# Side-chain substitutions in a minibinder against Cas2

The surface this binder covers is mostly β-sheet, with a hydrophobic patch bordered by polar and charged side chains and a helix alongside. It belongs to the CRISPR-associated endoribonuclease Cas2 from Actinomycetota.

Target sequence: MSLDDVRRYLIAYDVSDDVRRTRVAKKLESYGDRVQYSVFVVDARPAKILRLRAELTDMINQGTDSILFCDLGTLRERASRSLDVIGQGRPITGHGPAIL

Starting minibinder, 83 residues: NEIYLKLVKKSLENVLEEFESETNSKEVKEEGEFLFNLLIELFEEWAEEMEKKGKLTYKNVAKMMKILKKILSGAFKIAEKNQ

Predicted starting complex, target first:
Amino acid sequence: MSLDDVRRYLIAYDVSDDVRRTRVAKKLESYGDRVQYSVFVVDARPAKILRLRAELTDMINQGTDSILFCDLGTLRERASRSLDVIGQGRPITGHGPAIL
Amino acid sequence: NEIYLKLVKKSLENVLEEFESETNSKEVKEEGEFLFNLLIELFEEWAEEMEKKGKLTYKNVAKMMKILKKILSGAFKIAEKNQ
Repeated sequence: MSLDDVRRYLIAYDVSDDVRRTRVAKKLESYGDRVQYSVFVVDARPAKILRLRAELTDMINQGTDSILFCDLGTLRERASRSLDVIGQGRPITGHGPAIL
Repeated sequence: NEIYLKLVKKSLENVLEEFESETNSKEVKEEGEFLFNLLIELFEEWAEEMEKKGKLTYKNVAKMMKILKKILSGAFKIAEKNQ
């Protein structure tokens, strides 16, 4: 099984109705993990994220409720950001005076 | 639009600074700053769309700011868990 296509999403919601809010939370629990009140992390392939989005859309009142999906990228993309930062701090070789 | 951006930026900066005072990890601080900038870009795009629709109001900005703060705080919870 390849995990190259799995993306991490942070999902936050603001749902005032208690029944709808519980339903939204239970759905998100079937996809991922709660990290604080009204915030979940979901690691899934794009097709599964689209299904989750459709299911949540059917559960909320779009006039009063809000859900934000924040795409943090694949594991490879997240790891690359860390490596980029480390690399920025490295000098040197082949620069300057050697033989220009 | 500029006034709302300043309010949101300051509010998110306060959350980021509080979290960064609790960690010595350069990697965690850099990931937090990445997410902060991503959320600012998301807000700018959202605000432009809302302004075109005549819906860029203080009430709607306050709602969006609340959600953005939740996301940033959630990212810190993940980082704490992985330490």

The binder lays helix 3 against the sheet, where its Ile67, Ile71 and Ile78 make nonpolar contacts. From helix 2, binder Glu31 and Phe34 reach target Arg81. None of these binders has been made or assayed, so all structures and outcomes are computed predictions. Each candidate carries one substitution and is compared with the baseline, the best design up to that point.

## p.Ile67Leu

Binder Ile67, in helix 3, rests against target Asp14, Ser66 and Leu68. According to the structural model, replacing it with leucine greatly increases binding, and this candidate becomes the baseline.

Leucine keeps target Ser66 and Leu68 and exchanges Asp14 for Ala12 and Tyr13. Other contacts appear along the helix, including a hydrogen bond from binder Ser73 to target Gln36. Since the two side chains are isomers, shape is the likely cause: branching farther from the backbone may seat the helix better.

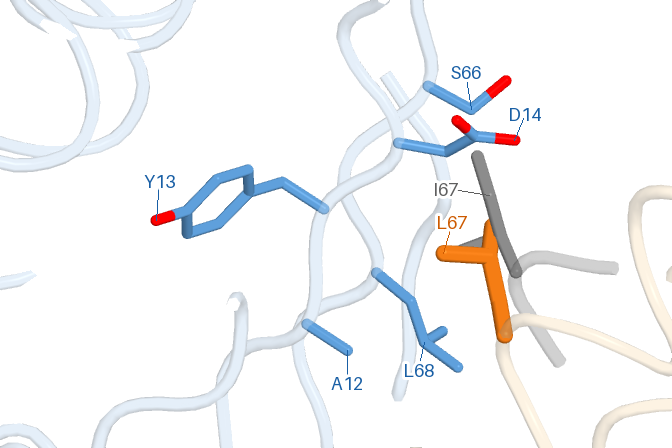
Binder p.Ile67Leu, with the old side chain in gray, the new one in orange, and target Ala12, Tyr13, Asp14, Ser66 and Leu68 in blue. These views use one predicted model apiece and draw its polar contacts as dashes; the text goes by what most predictions agree on, which may be fewer bonds.

## p.Ile78Leu

Near the end of helix 3, binder Ile78 touches target Leu10, Val35 and Val41. The prediction for p.Ile78Leu: a better binder, which is carried forward.

Leucine stays on target Val41 and now lies against Arg8 in place of Leu10 and Val35. Its shape may suit the aliphatic stem of the arginine, and its greater preference for helices could also help.

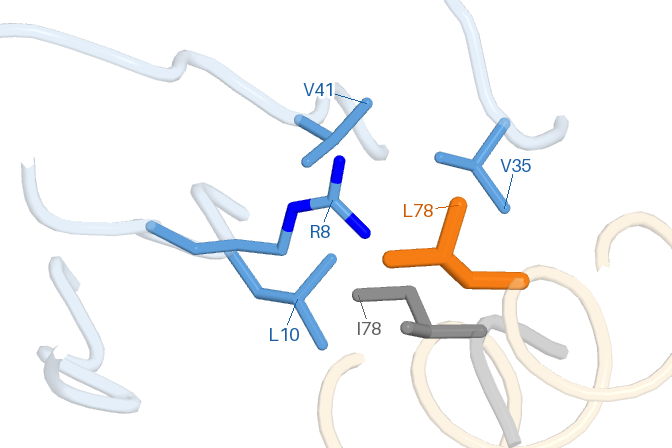
Binder p.Ile78Leu beside target Arg8, Leu10, Val35 and Val41.

## p.Leu78Asp

Binder Leu78, lying on target Arg8 and Val41, is changed to aspartate. Upon this substitution, the complex is predicted to form far less readily, so leucine stays.

Aspartate makes a salt bridge with target Arg8 and still touches Val41, but the binder shifts and its Lys77 leaves target Val35. The ion pair probably cannot repay the cost of putting a carboxylate against nonpolar surface.

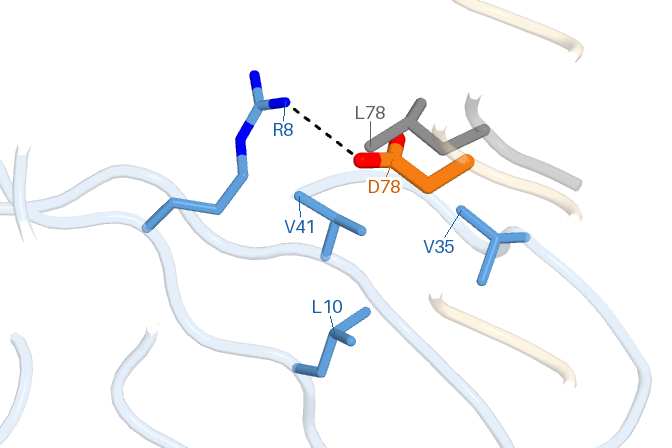
Binder p.Leu78Asp with target Arg8, Leu10, Val35 and Val41.

## p.Glu27Ala

Binder Glu27, in helix 2, has no lasting contact with the target. For the p.Glu27Ala variant, the computed strength of binding persists at about the same level, and the baseline is unchanged.

Although the binder moves, alanine finds no stable partner either, which suggests that this side chain contributes little.

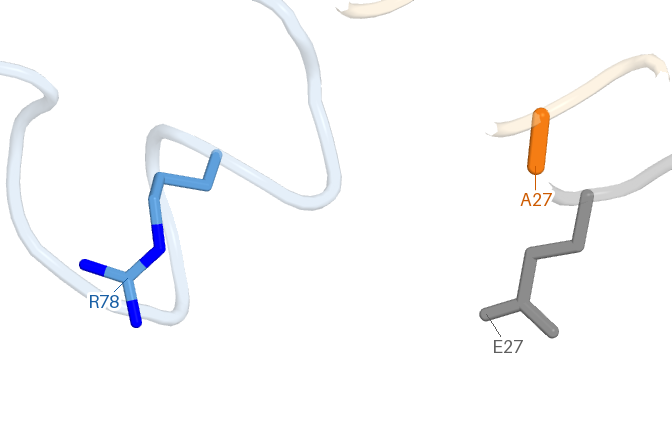
Binder p.Glu27Ala, shown with target Arg78.

## p.Leu67Val

In the baseline, binder Leu67 sits against target Ala12, Tyr13 and Leu68. With valine in its place, predicted binding goes down, and leucine is retained.

Valine reaches target Ala12 and Leu68 but misses Tyr13, and binder Lys70 touches target Ser38 without its former hydrogen bond. Valine is shorter than leucine and, like isoleucine, β-branched, a shape that seems to fit this site less well.

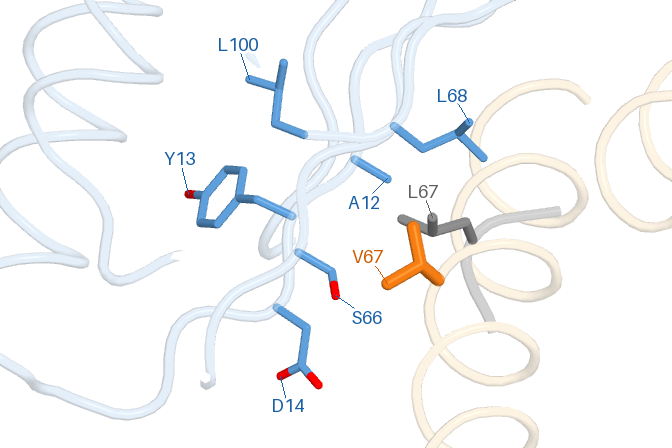
Binder p.Leu67Val among target Ala12, Tyr13, Asp14, Ser66 and Leu68.

## p.Ile71Tyr

Binder Ile71, in helix 3, covers target Leu10, Ile11, Ala12, Leu68 and Cys70 at the heart of the hydrophobic patch. Where tyrosine replaces it, modelled affinity falls sharply, and the candidate is set aside.

The ring keeps these partners except target Ile11, but the binder is displaced. Its Lys70 loses target Ala12 and Ser38, and its Leu78 loses target Arg8. The ring is probably too bulky to let the helix lie close.

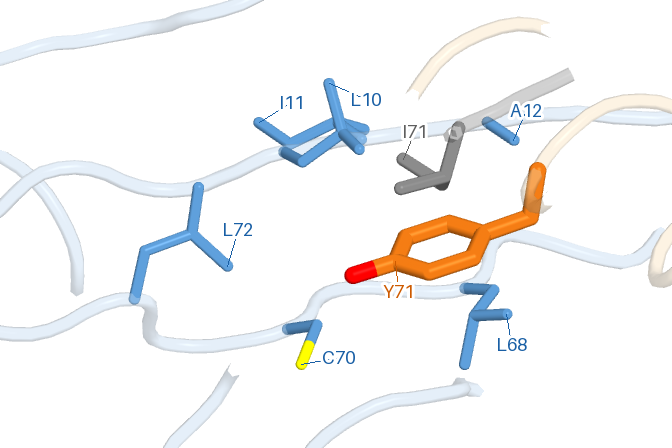
Binder p.Ile71Tyr over target Leu10, Ile11, Ala12, Leu68 and Cys70.

## p.Leu68Met

The binder's own Leu68, in helix 3, only grazes the target residue that happens to share its name, Leu68. According to the model, p.Leu68Met increases binding to the target, and it joins the baseline.

Methionine makes equally faint contact, but the binder settles differently. Its Glu27, Leu35 and Leu67 now meet target Ser82, Cys70 and Asp14, respectively, while its Lys66 loses a salt bridge to that aspartate. The benefit may be indirect, with the flexible side chain allowing the helices to adjust.

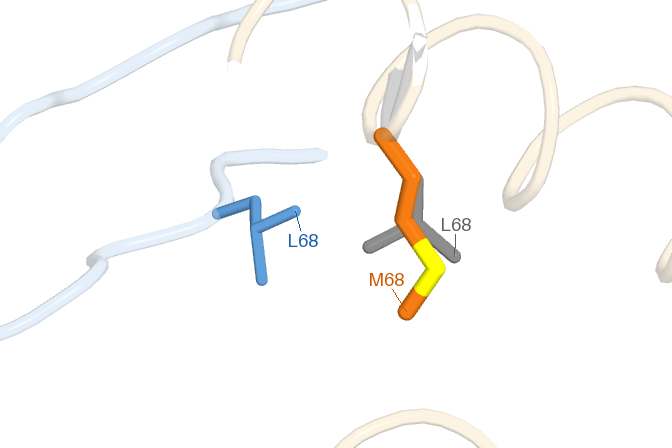
Binder p.Leu68Met near target Leu68, with the old binder superimposed on the new pose.

## p.Ile71Phe

Phenylalanine now replaces binder Ile71 on target Leu10, Ile11, Ala12, Leu68 and Cys70. The computed result: a much worse binder, so isoleucine remains.

The ring loses target Ile11 and reaches Leu83. The binder shifts, gaining some polar contacts but separating its Leu35 from target Cys70 and its Leu78 from target Arg8. Because phenylalanine and tyrosine both fare badly, the ring is a likelier cause than the tyrosine hydroxyl.

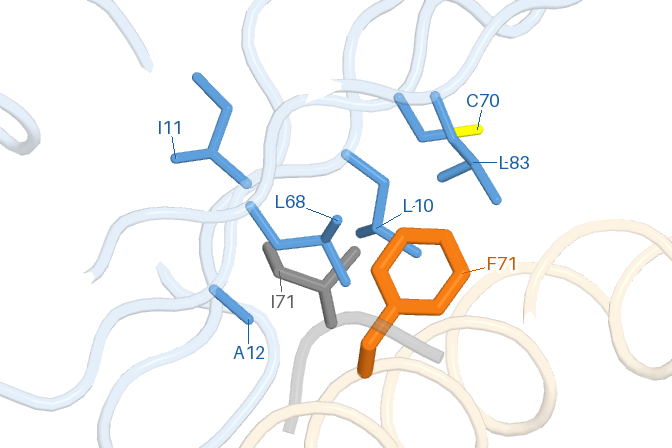
Binder p.Ile71Phe with target Leu10, Ile11, Ala12, Leu68, Cys70 and Leu83.

## p.Leu35Val

Binder Leu35, in helix 2, leans on target Cys70. Upon substitution with valine, the complex is expected to form more readily, and this candidate becomes the baseline.

Valine itself merely brushes target Leu72. Elsewhere, binder Glu31 gains a salt bridge to target Arg78, and binder Met64 and Lys66 meet target Leu68 and Asp14, respectively, while some other contacts lapse. A smaller residue may let its neighbors fit better, though the contacts do not settle the cause.

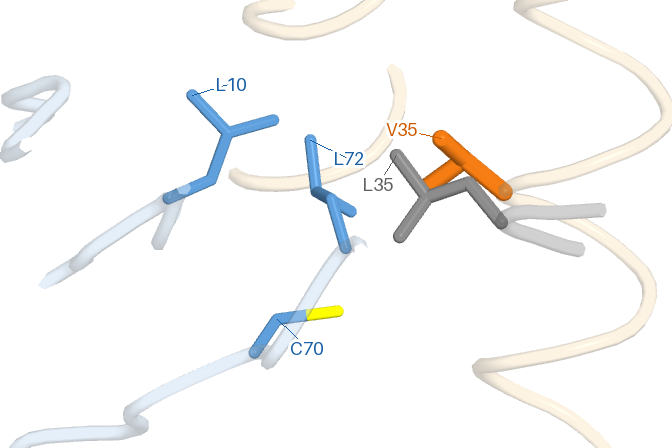
Binder p.Leu35Val near target Leu10, Cys70 and Leu72.

## p.Met64Phe

Binder Met64, in helix 3, touches target Leu68. For the phenylalanine variant, the predicted strength of binding holds roughly steady, and methionine is kept.

The ring touches the same leucine, so either hydrophobic side chain appears adequate here.

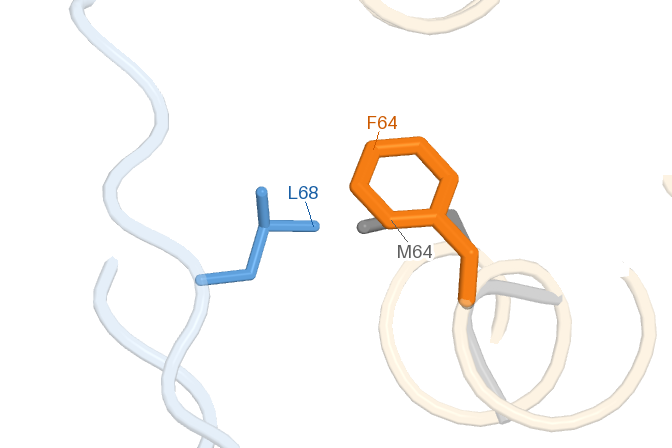
Binder p.Met64Phe beside target Leu68.

## p.Leu67Trp

Binder Leu67 nestles among target Ala12, Tyr13, Ser66 and Leu68. With tryptophan here, modelled binding goes down steeply, and the baseline stands.

The indole touches only target Tyr13 and Asp14. Binder Met64 parts from target Leu68, and binder Lys66 loses its hold on target Asp14. Tryptophan seems too large for the space that leucine fills.

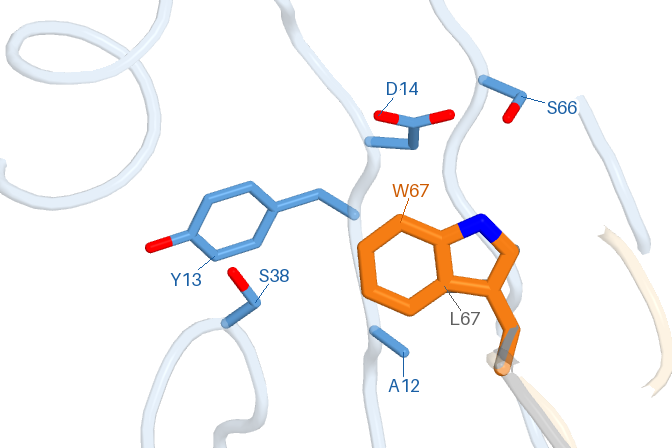
Binder p.Leu67Trp with target Ala12, Tyr13, Asp14, Ser38 and Ser66, the old binder overlaid on the new pose.

## p.Lys70Met

Binder Lys70, in helix 3, lies on target Ala12 and forms hydrogen bonds to Ser38 and the backbone of Tyr13. Where methionine is substituted, predicted affinity is essentially preserved, and lysine stays in the baseline.

Methionine contacts target Ala12, Ser38 and Val39, while its backbone forms a hydrogen bond to target Gln36. The added packing plausibly offsets the loss of lysine's hydrogen bonds.

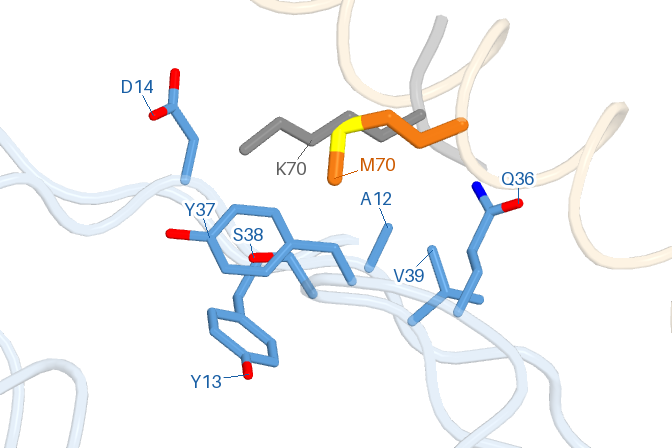
Binder p.Lys70Met among target Ala12, Tyr13, Gln36, Ser38 and Val39.

## p.Leu39Phe

Binder Leu39, in helix 2, makes only glancing contact with target Cys70. According to the structural model, phenylalanine here decreases binding, and it is not adopted.

The ring rests on target Leu68 and Cys70, but binder Glu31 loses its salt bridge to target Arg78, and binder Phe34 leaves target Leu72. The extra bulk may gain local contact at the expense of the rest of helix 2.

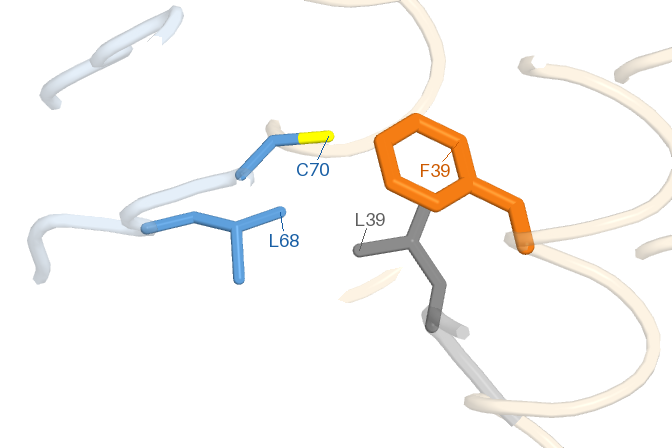
Binder p.Leu39Phe next to target Leu68 and Cys70.

## p.Leu67Tyr

Tyrosine takes the place of binder Leu67 against target Ala12, Tyr13, Ser66 and Leu68. The prediction: a far worse binder, leaving the baseline as it is.

Tyrosine keeps all those partners, adds target Asp14 and forms a hydrogen bond to Ser66. However, binder Glu31 loses its salt bridge to target Arg81, and binder Phe34 and Lys66 lose packing contacts. As with tryptophan, accommodating a ring probably disturbs the wider interface.

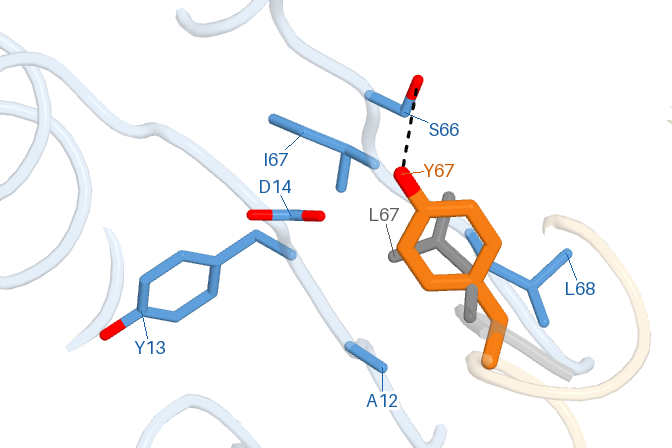
Binder p.Leu67Tyr amid target Ala12, Tyr13, Asp14, Ser66 and Leu68.

## p.Leu39Trp

Binder Leu39, just within reach of target Cys70, is changed to tryptophan. Upon this substitution, the modelled complex forms much less readily, so leucine is retained.

Tryptophan also scarcely meets the cysteine, and binder Lys77 gains contact with target Val35, so the contacts do not explain the decline. Crowding within the binder is one possibility, consistent with the milder penalty for phenylalanine.

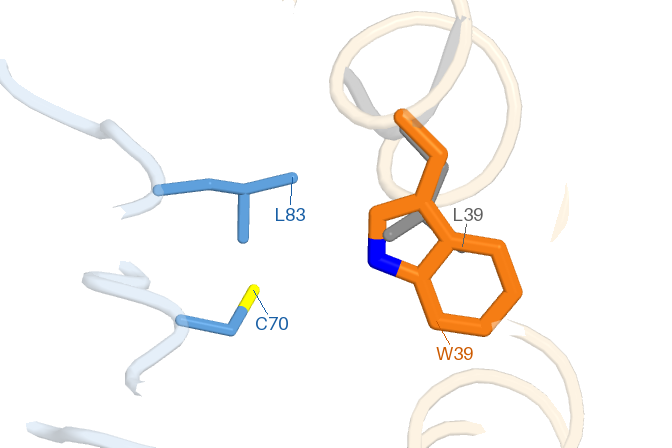
Binder p.Leu39Trp with target Cys70 and Leu83, the old binder superimposed on the new pose.

## p.Met68Phe

Binder Met68 skims target Leu68. For the p.Met68Phe variant, the expected strength of binding shrinks, and methionine stays.

Phenylalanine engages that leucine more fully, but binder Glu31, Phe34 and Met64 lose target Arg78, Leu72 and Leu68, respectively. A rigid ring may prevent the adjustment that unbranched methionine allows.

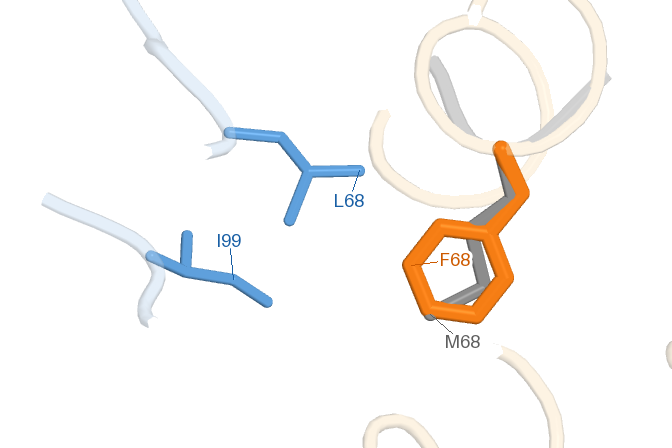
Binder p.Met68Phe with target Leu68 and Ile99, the old binder overlaid on the new pose.

## p.Phe34Asp

Binder Phe34, in helix 2, lies against target Leu72 and Arg81. With aspartate at this position, computed binding goes down, and phenylalanine is kept.

Aspartate forms a salt bridge with target Arg81 but gives up the ring's packing. As at binder position 78, pairing with an arginine appears to be worth less than nonpolar contact beside it.

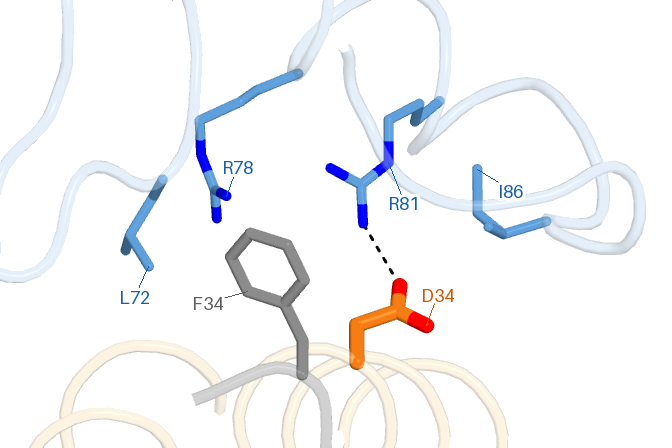
Binder p.Phe34Asp with target Leu72, Arg78, Arg81 and Ile86.

## p.Lys63Gln

Binder Lys63, in helix 3, has no consistent partner on the target. Where glutamine replaces it, predicted affinity is about the same, and the baseline is unchanged.

Glutamine forms a hydrogen bond to target Asp14 and touches Ser66, while binder Phe34 loses target Leu72. These effects may cancel, or the new bond may do little more than replace one to water.

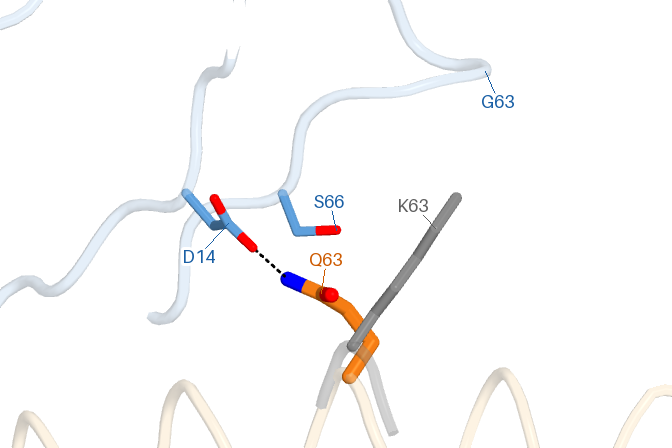
Binder p.Lys63Gln near target Asp14, Gly63 and Ser66.

## p.Glu27Ala alongside Val35 and Met68

This substitution recurs in a baseline that now carries Val35 and Met68, where binder Glu27 again lacks a regular target partner. According to the model, alanine leaves binding largely unaffected, and it is not carried forward.

Alanine makes no persistent contact either, supporting the view that this position lies outside the working interface.

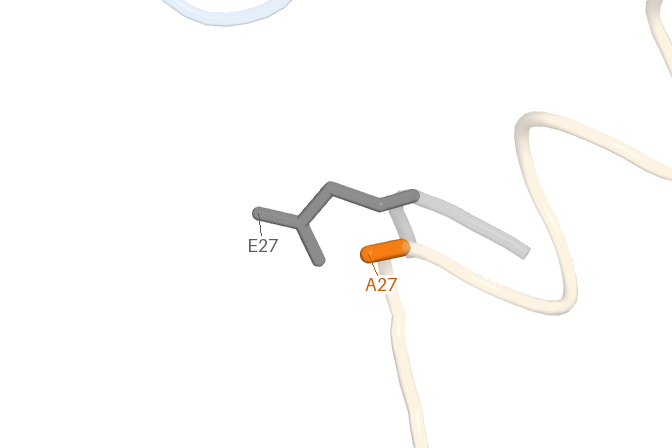
Binder p.Glu27Ala, with no target residue near enough to be drawn.

## The resulting design

The best design combines p.Leu35Val, p.Ile67Leu, p.Leu68Met and p.Ile78Leu. It is predicted to bind far better than the starting design, and its interface is modelled with confidence.

Final sequence: NEIYLKLVKKSLENVLEEFESETNSKEVKEEGEFVFNLLIELFEEWAEEMEKKGKLTYKNVAKMMKLMKKILSGAFKLAEKNQ

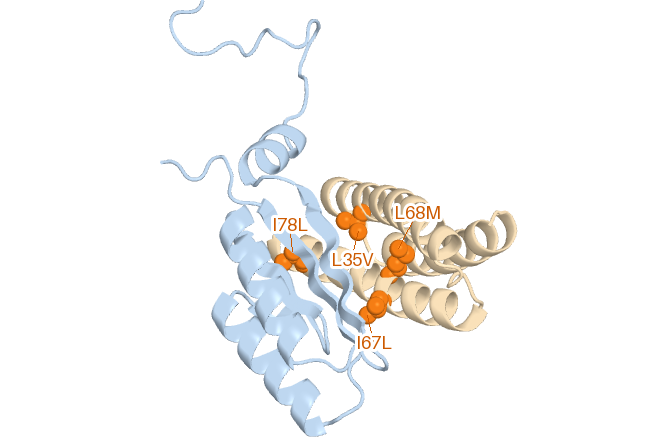
The final complex, with the target in pale blue, the binder in pale orange and the side chains that differ from the start as orange spheres.

## What this surface asks of a binder

The predictions favor medium-sized aliphatic side chains along helix 3. Binder Leu67 fits against target Ala12, Tyr13, Ser66 and Leu68, binder Ile71 covers the patch around target Leu10 and Cys70, and binder Leu78 lies on target Arg8, Val35 and Val41. Helix 2 adds Phe34 against target Leu72 and Arg81, and Glu31 paired with target Arg78 and Arg81. Binder Lys66, Lys70 and Ser73 supply polar contacts around this core.

At the margins of the interface, the models prefer a small valine at binder position 35 and a flexible methionine at 68. They tolerate the alternatives tried at positions 27, 63, 64 and 70.

They disfavor aromatic rings at binder positions 39, 67, 68 and 71, β-branching at 67, and aspartate in place of the hydrophobic residues at 34 and 78. On this surface, predicted binding benefits more from side chains that let both helices sit well than from an isolated new salt bridge or hydrogen bond.